User: The target is large ribosomal subunit protein uL18 from Candidatus Berkelbacteria.

Target sequence: MTALERRMRIKTKLRHTVVGDAKRPRLTVFRSLNQVYAQLIDDATGKTLVAANSLKSSGSLSLKAKAVGTEIAKLAKDAKISTAVFDRAGFAYSGAVKALCEAAREAGLKI

Starting nanobody, numbered sequentially: QVQLVESGGGLVQAGGSLRLSCAASGSILSILASGWYRQAPGKERELVAAITEGGRTDYADSVKGRFTISRDNAKNTVYLQMNSLKPEDTAVYYCNFKLIVKVGPGFRKADYWGKGTPVTVSS

Here is the predicted structure of the unmutated complex.
């Protein structure tokens, strides 16, 4: 495997090692250059339980991430989900990913 | 679902040029990265060029200075401009997209491959 191929696999890893279920679903956070996405997944069924994104939001990526984190926690509460296992999906725990996760915790989601 | 449409391959004399195109369509929320791989007969598939969402590019050593990857985000299309072609560039070229796609109310990372575009460089 070339250094180029290795670099691409690490950056865009498609597989996950974190597993969630209906009681403690997997919180998956994706980011693009301008947008942030979050969802709670029951890996036993493959079903997305709740989801939020920043597609209709404005502002910096950090502000979008905080808003999405707060919204996913609210959606989780409405669906009677209080805890999640975090899957950073190959991104470093920094910047927008951290901002989203911290906002979700502040809004009551136990991660 | 996502579909990839490749074009631009064919037969060309050494020293010539070709431009490959690959357009992605479907329920795409974001393109995380795209690129071109190639596989010559009897050889392993190798990454030729890649471009990230932010526009950073990288190339295999064997094609640096001769090949250029680019994209058109409005059309979800990636291109490979291949100049100064050599017989050693003869291969089937595959585009690849690493995407975030919409699946029901949620989204997933997904990896999509083109069917392949033959390129033959004659001496």
């Amino acid at each position: 495997m070339t250094a180029l191929e290795r670099r691409m696999r690490i950056k865009t890893k498609l597989r996950h090692t974190v597993v969630g279920d209906a009681k403690r679903p997997r919180l998956t956070v994706f980011r693009s250059l301008n947008q942030v996405y979050a969802q709670l997944i029951d890996d036993a069924t493959g079903k997305t339980l709740v989801a939020a994104n920043s597609l209709k939001s404005s502002g910096s990526l950090s502000l979008k991430a905080k808003a999405v984190g707060t919204e996913i926690a609210k959606l989780a509460k409405d669906a009677k989900i209080s805890t999640a296992v975090f899957d950073r999906a190959g991104f470093a725990y920094s910047g927008a990913v951290k901002a989203l996760c911290e906002a979700a915790r502040e809004a009551g989601l136990k991660i | 679902q996502v579909q990839l449409v490749e074009s631009g391959g064919g037969l060309v004399q050494a020293g010539g040029s070709l431009r490959l195109s690959c357009a992605a369509s479907g329920s795409i929320l974001s393109i995380l990265a795209s690129g071109w791989y190639r596989q010559a007969p009897g050889k392993e598939r190798e990454l030729v060029a890649a471009i990230t969402e932010g526009g950073r590019t990288d190339y295999a050593d064997s094609v640096k200075g001769r090949f250029t990857i680019s994209r058109d985000n409005a059309k979800n299309t990636v291109y490979l401009q291949m100049n100064s072609l050599k017989p050693e560039d003869t291969a089937v070229y595959y585009c690849n997209f690493k995407l975030i796609v919409k699946v029901g109310p949620g989204f997933r990372k997904a990896d999509y491959w083109g069917k392949g575009t033959p390129v033959t460089v004659s001496s």

Expert: Every structure and effect described here is computed, and none has experimental confirmation.

User: State whether the binder change A33P is predicted to be favourable or unfavourable for binding.

Expert: Unfavourable. A33 in CDR1 rests against target M8, whereas proline only grazes target R7 and M8. Hydrogen bonds from binder L29 to target Y37 and from binder R108 to target G46 and T48 also go, suggesting that the rigid ring disturbs how the binder sits.

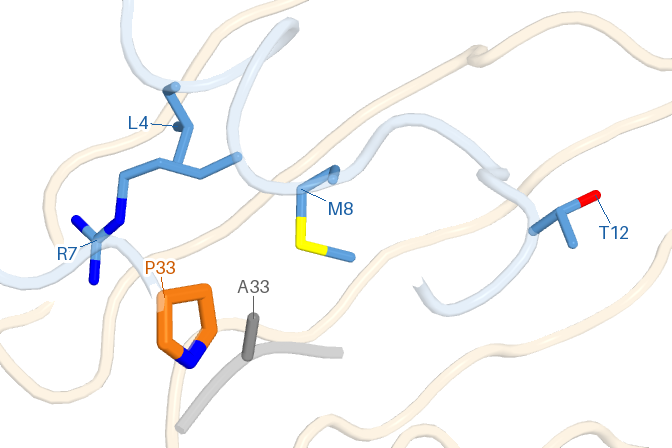
A33P near target R7 and M8, with the old side chain gray, the new one orange and target residues blue. The close-ups each come from a single predicted structure, whose polar contacts are dashed; the description keeps to bonds found in a majority of the models.

User: Characterise the predicted effect of L29P on binding.

Expert: Strongly unfavourable: binding suffers. L29 in CDR1 lies against target Y37 and hydrogen-bonds to it through the backbone. With proline, no reliable complex emerges. Proline lacks a backbone NH and restricts the loop's shape, either of which could matter.

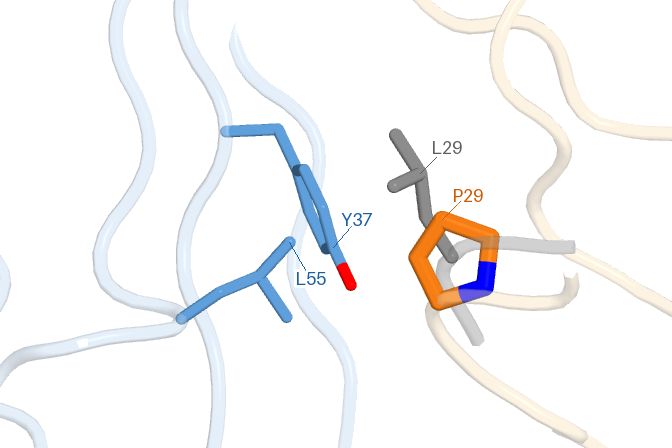
L29P beside target Y37 and L55.

User: Briefly: D58W and predicted binding?

Expert: Improves it, so this becomes the reference. D58 in CDR2 touches target L4 and forms a salt bridge with target R7, while tryptophan finds no stable partner. The binder shifts: its L32 reaches target F30 and its E53 hydrogen-bonds to the backbone of target N34, though its L29 leaves target Y37. The gain may come from this repositioning.

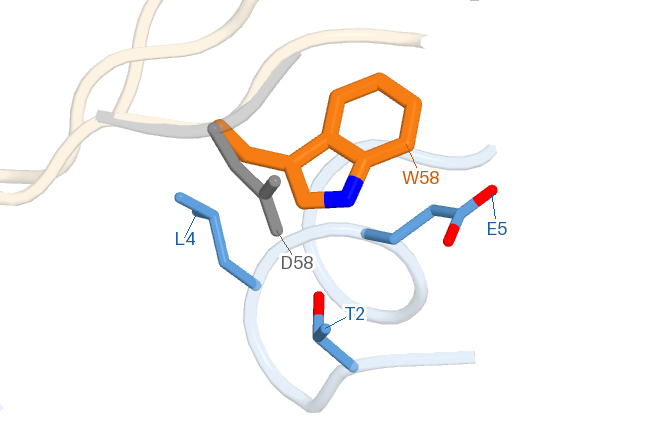
D58W near target L4 and E5, with the old binder laid onto the new pose.

User: Are W58R and P105F together predicted to be favourable or unfavourable?

Expert: Neither; the pair looks neutral, and the reference stays. Arginine at 58, like tryptophan, makes no lasting contact. P105 in CDR3 sits against target T48, and phenylalanine merely brushes target T48, L49 and A51, so its larger surface seems to go unused.

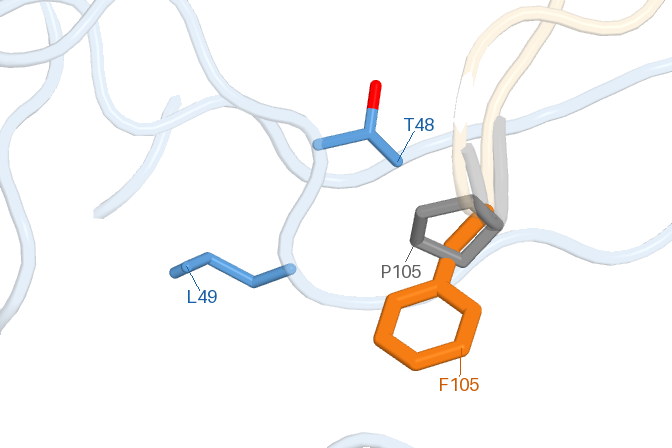
P105F near target T48 and L49.

User: How is K98E expected to affect binding?

Expert: Unfavourably: binding suffers. K98 in CDR3 has no consistent contact in the reference, and glutamate gains a salt bridge with target R7. However, binder E53 loses its hydrogen bonds to target S32 and N34, and binder L32 leaves target F30. The new charge pair apparently costs more elsewhere than it brings.

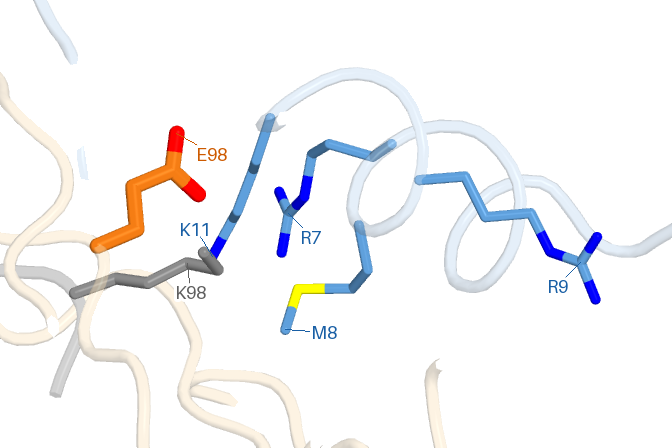
K98E near target R7 and M8.

User: Briefly: L32F with P105D, in the prediction?

Expert: They impair binding. Binder L32 in CDR1 leans on target F30, and phenylalanine extends that contact to target R7 and S32. Aspartate at 105 only skims target T48 and A51, giving up proline's closer fit. Either change could be responsible.

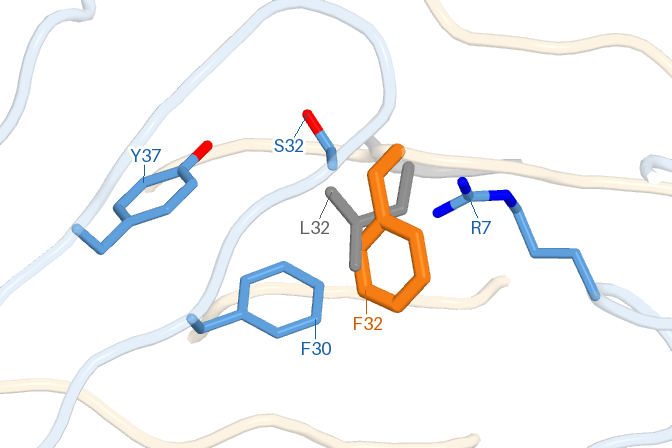
L32F among target R7, F30 and S32.

User: State whether E53G is predicted to help or hurt binding.

Expert: It hurts badly, leaving no dependable binding pose. E53 in CDR2 hydrogen-bonds to target S32 and the backbone of target L33 and N34. A carboxylate suits such a cluster of hydrogen-bond donors, and glycine has no side chain to offer them.

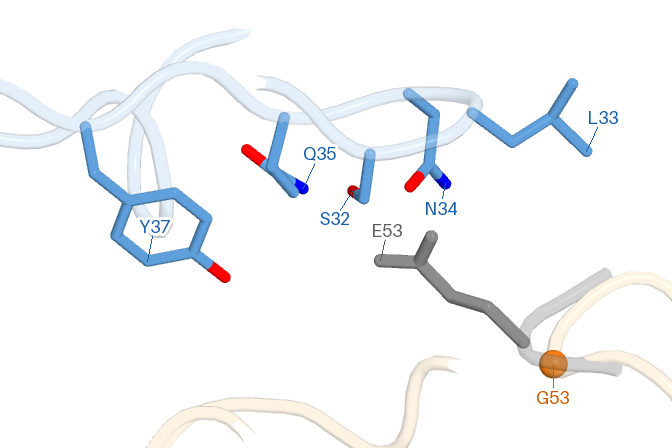
E53G beside target S32, L33 and N34.

User: Characterise the modelled effect of S30F.

Expert: Strongly unfavourable: the complex becomes uncertain. Binder S30 in CDR1 hydrogen-bonds to target Y37. Phenylalanine removes the hydroxyl and adds a bulky ring, probably a poor match for a spot that serves a small polar residue.

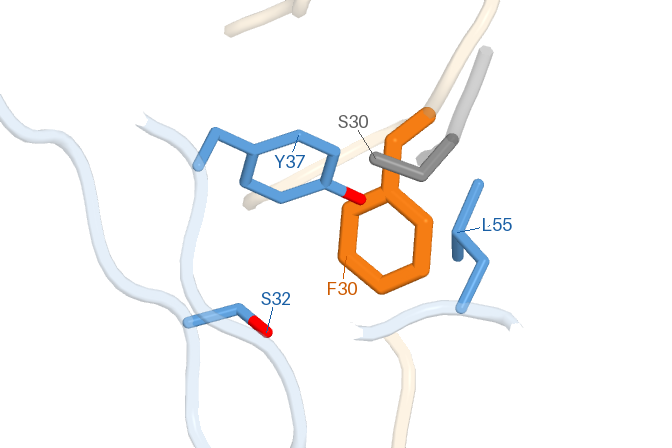
S30F near target S32, Y37 and L55.

User: Briefly: K109P and expected binding?

Expert: Improves it, and the change is carried forward. K109 in CDR3 touches target F30. Proline keeps that contact and adds target T12, while binder L29 returns to target Y37. A compact nonpolar ring plausibly suits this patch, and it may also steady the loop.

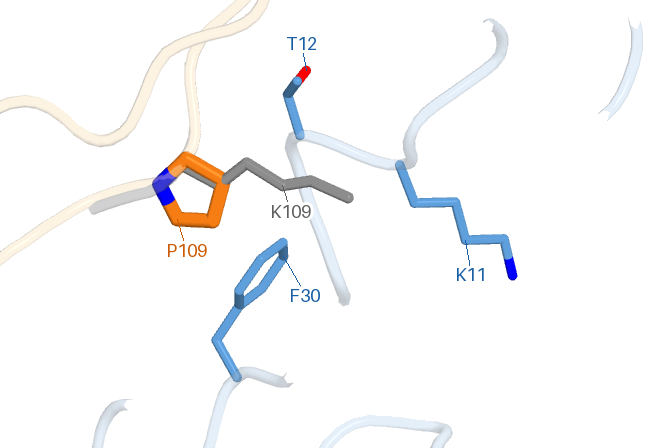
K109P beside target T12 and F30.

User: Is L29M with F107R predicted to be favourable or unfavourable?

Expert: Very unfavourable, with no credible pose. Binder L29 now contacts target Y37 and L55. F107 in CDR3 nestles against target F30, Y37, A38 and Q39, with a backbone hydrogen bond to Q39. Arginine brings charge to a largely nonpolar patch and methionine is floppier than leucine, but their effects cannot be separated.

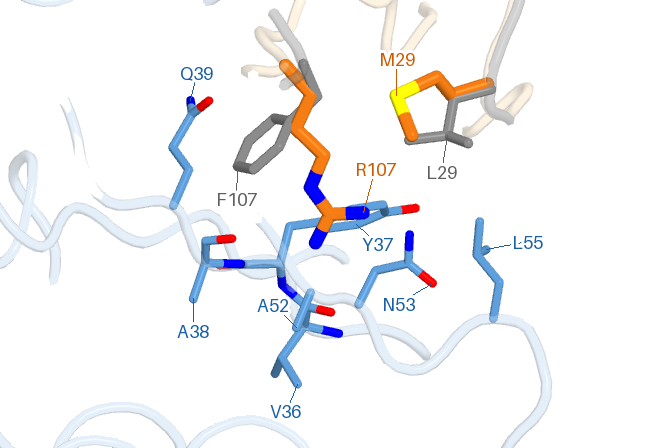
F107R and L29M near target Y37, Q39 and L55, with the variant laid onto the earlier design's pose.

User: Characterise the predicted effect of L29K with A50V.

Expert: Strongly unfavourable: binding suffers, and the binder's placement is unresolved. Lysine puts a charge where leucine meets target Y37 and L55. Valine adds branching where A50 in CDR2 sits against target M8. Either could spoil a nonpolar fit.

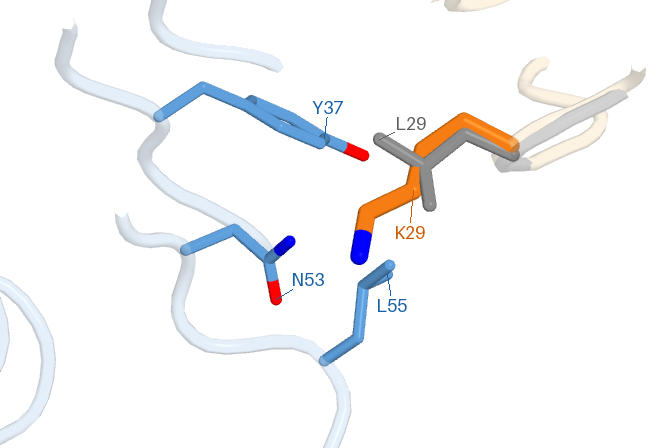
L29K near target Y37 and L55, with the variant laid onto the earlier design's pose.

User: Briefly: F107L and modelled binding?

Expert: Impairs it severely, and no trustworthy complex forms. Leucine is still hydrophobic and could in principle keep the backbone hydrogen bond to target Q39. This suggests that the patch around target F30 and Y37 needs phenylalanine's size or flat aromatic face.

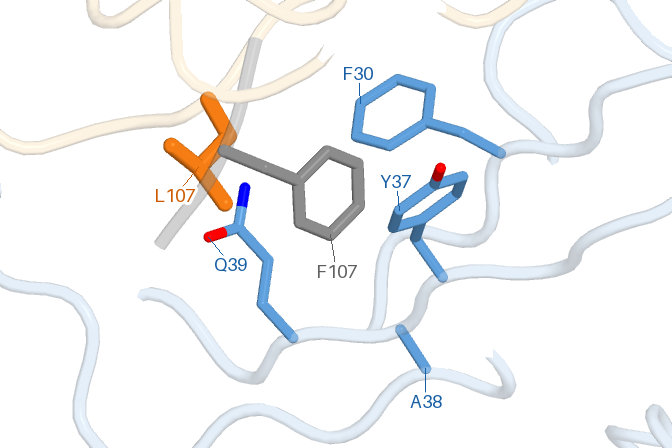
F107L among target F30, Y37, A38 and Q39.

User: State whether G106S is expected to be favourable or unfavourable.

Expert: Strongly unfavourable. G106 in CDR3 makes only glancing contact with target Q39, T48 and A51, and serine does much the same. Further away, binder S30 gains a hydrogen bond to target S32 while binder E53 loses its own, and binder L29 and L32 leave target L55 and F30. The loop may need a backbone shape that glycine adopts more easily.

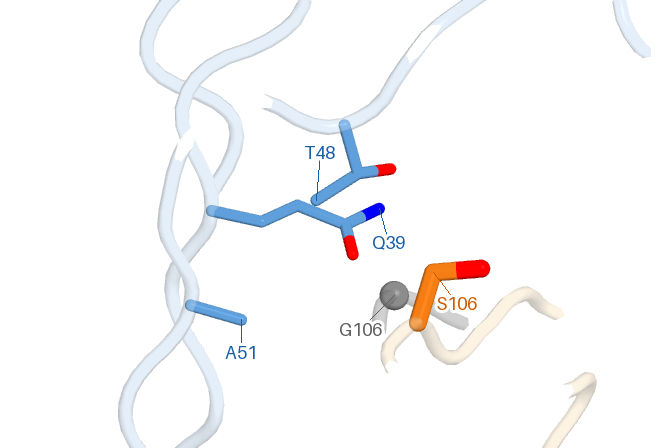
G106S near target Q39, T48 and A51.

User: What effect is R56K predicted to have?

Expert: Neutral: binding is essentially unaltered, and the reference stays. Neither arginine nor lysine at this CDR2 position holds on to the target. Binder K98 loses a contact with target M8, at little apparent cost.

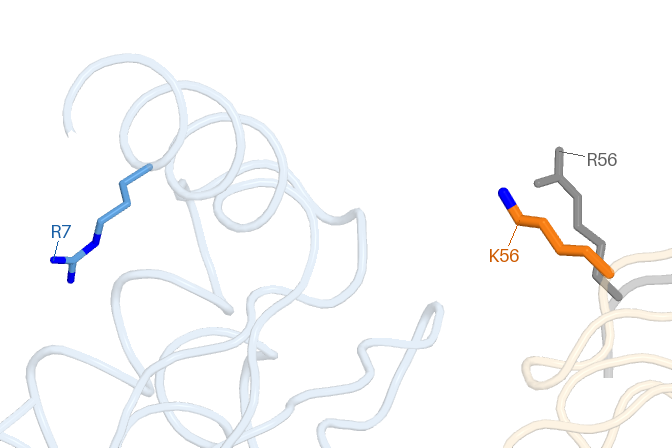
R56K near target R7.

User: Briefly: P105H with F107L, in the prediction?

Expert: They impair binding severely, leaving no convincing pose. Histidine replaces the proline against target T48, and leucine replaces the ring against target F30 and Y37. F107L does similar damage alone, so this trial says little about histidine.

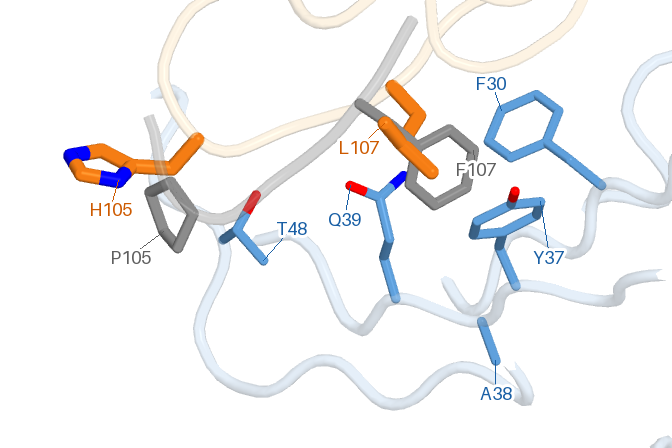
F107L and P105H near target F30, Y37 and T48.

User: Is R56E predicted to be favourable or unfavourable?

Expert: Neither; it looks neutral and is not kept. Target R7 is nearby, yet glutamate, like arginine, forms no persistent contact. Binder E53 picks up a contact with target L33, but charge at 56 seems to matter little.

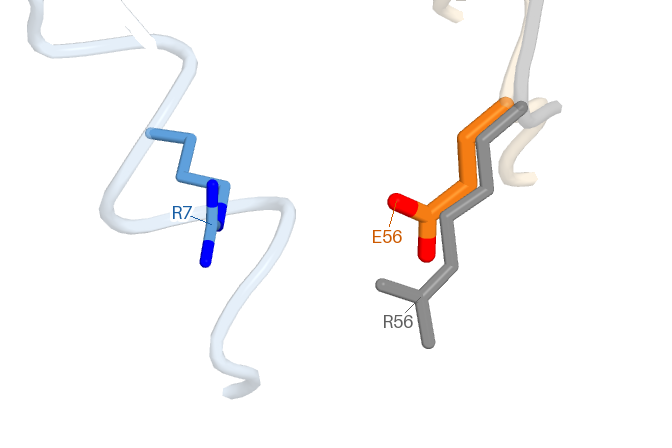
R56E near target R7.

User: Characterise the expected effect of E53S.

Expert: Strongly unfavourable: binding suffers, with no settled pose. Serine can hydrogen-bond, but it is short and uncharged. Taken with the glycine result, this suggests that gripping target S32, L33 and N34 takes glutamate's reach, its carboxylate or both.

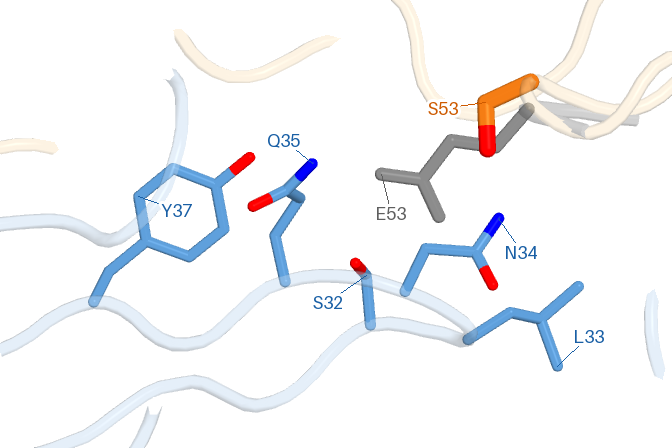
E53S near target S32, L33 and N34, with the variant laid onto the earlier design's pose.

User: Briefly: G54D with W58D, and predicted binding?

Expert: They improve it, giving a new reference. In CDR2, G54 grazes target N34, and aspartate just brushes target L33 and N34. W58, which by now lies against target L4 and E5, reverts to an aspartate that touches L4 and restores the salt bridge with target R7. Binder T52 and N96 gain contacts with target R7 and M8 respectively, while binder L29 leaves target Y37. Neither change can take sole credit, and since removing D58 helped earlier, its value may depend on context.

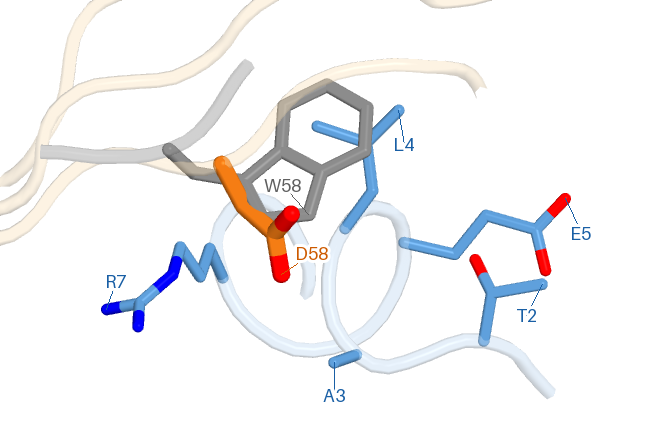
W58D near target L4, E5 and R7.

User: State whether N96D is predicted to be favourable or unfavourable.

Expert: Neither; it looks neutral, so the reference stands. Asparagine and aspartate at this CDR3 position both touch target M8. They are similar in shape, and the added charge finds no salt bridge.

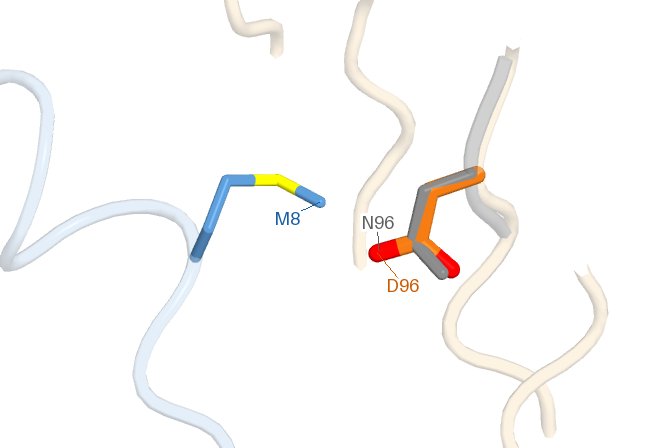
N96D beside target M8.

User: Which design is best overall, and what does this target want from a binder?

Expert: The best carries G54D and K109P, with position 58 back to aspartate. It is predicted to bind far better than the start, with a confidently modelled interface.

Final sequence: QVQLVESGGGLVQAGGSLRLSCAASGSILSILASGWYRQAPGKERELVAAITEDGRTDYADSVKGRFTISRDNAKNTVYLQMNSLKPEDTAVYYCNFKLIVKVGPGFRPADYWGKGTPVTVSS

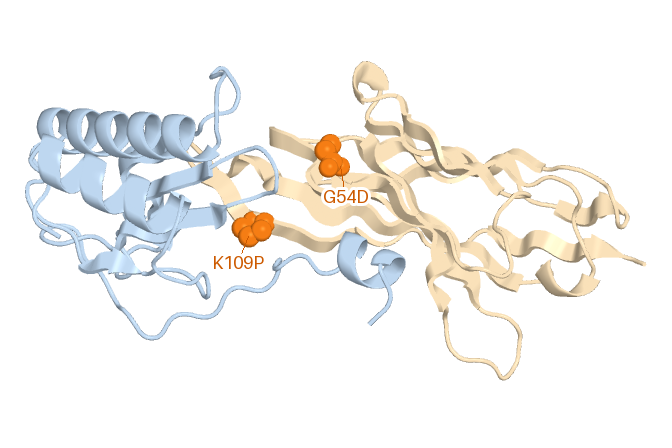
The final complex, with the target pale blue, the binder pale orange and side chains that differ from the start as orange spheres.

The predictions favour nonpolar cover for the target's strand residues F30 and Y37: an aromatic F107, supported by binder L32, I100 and a compact P109 that also reaches target T12 and L14. Alongside, they favour glutamate at 53 for the target's S32 to N34 loop, a small polar S30 for target Y37, leucine at 29 by target L55, and glycine at 106.

On the target's helix, binder L47 and A50 meet M8, while T52 and D58 engage R7, with aspartate at 58 favoured in the company of D54 and P109. Positions 56 and 96 tolerate the substitutions tried.

The predictions argue against proline at 29 or 33, bulk at 30, serine at 106, and shrinking E53 or F107. They also disfavour glutamate at 98, where a new salt bridge comes with the loss of established hydrogen bonds.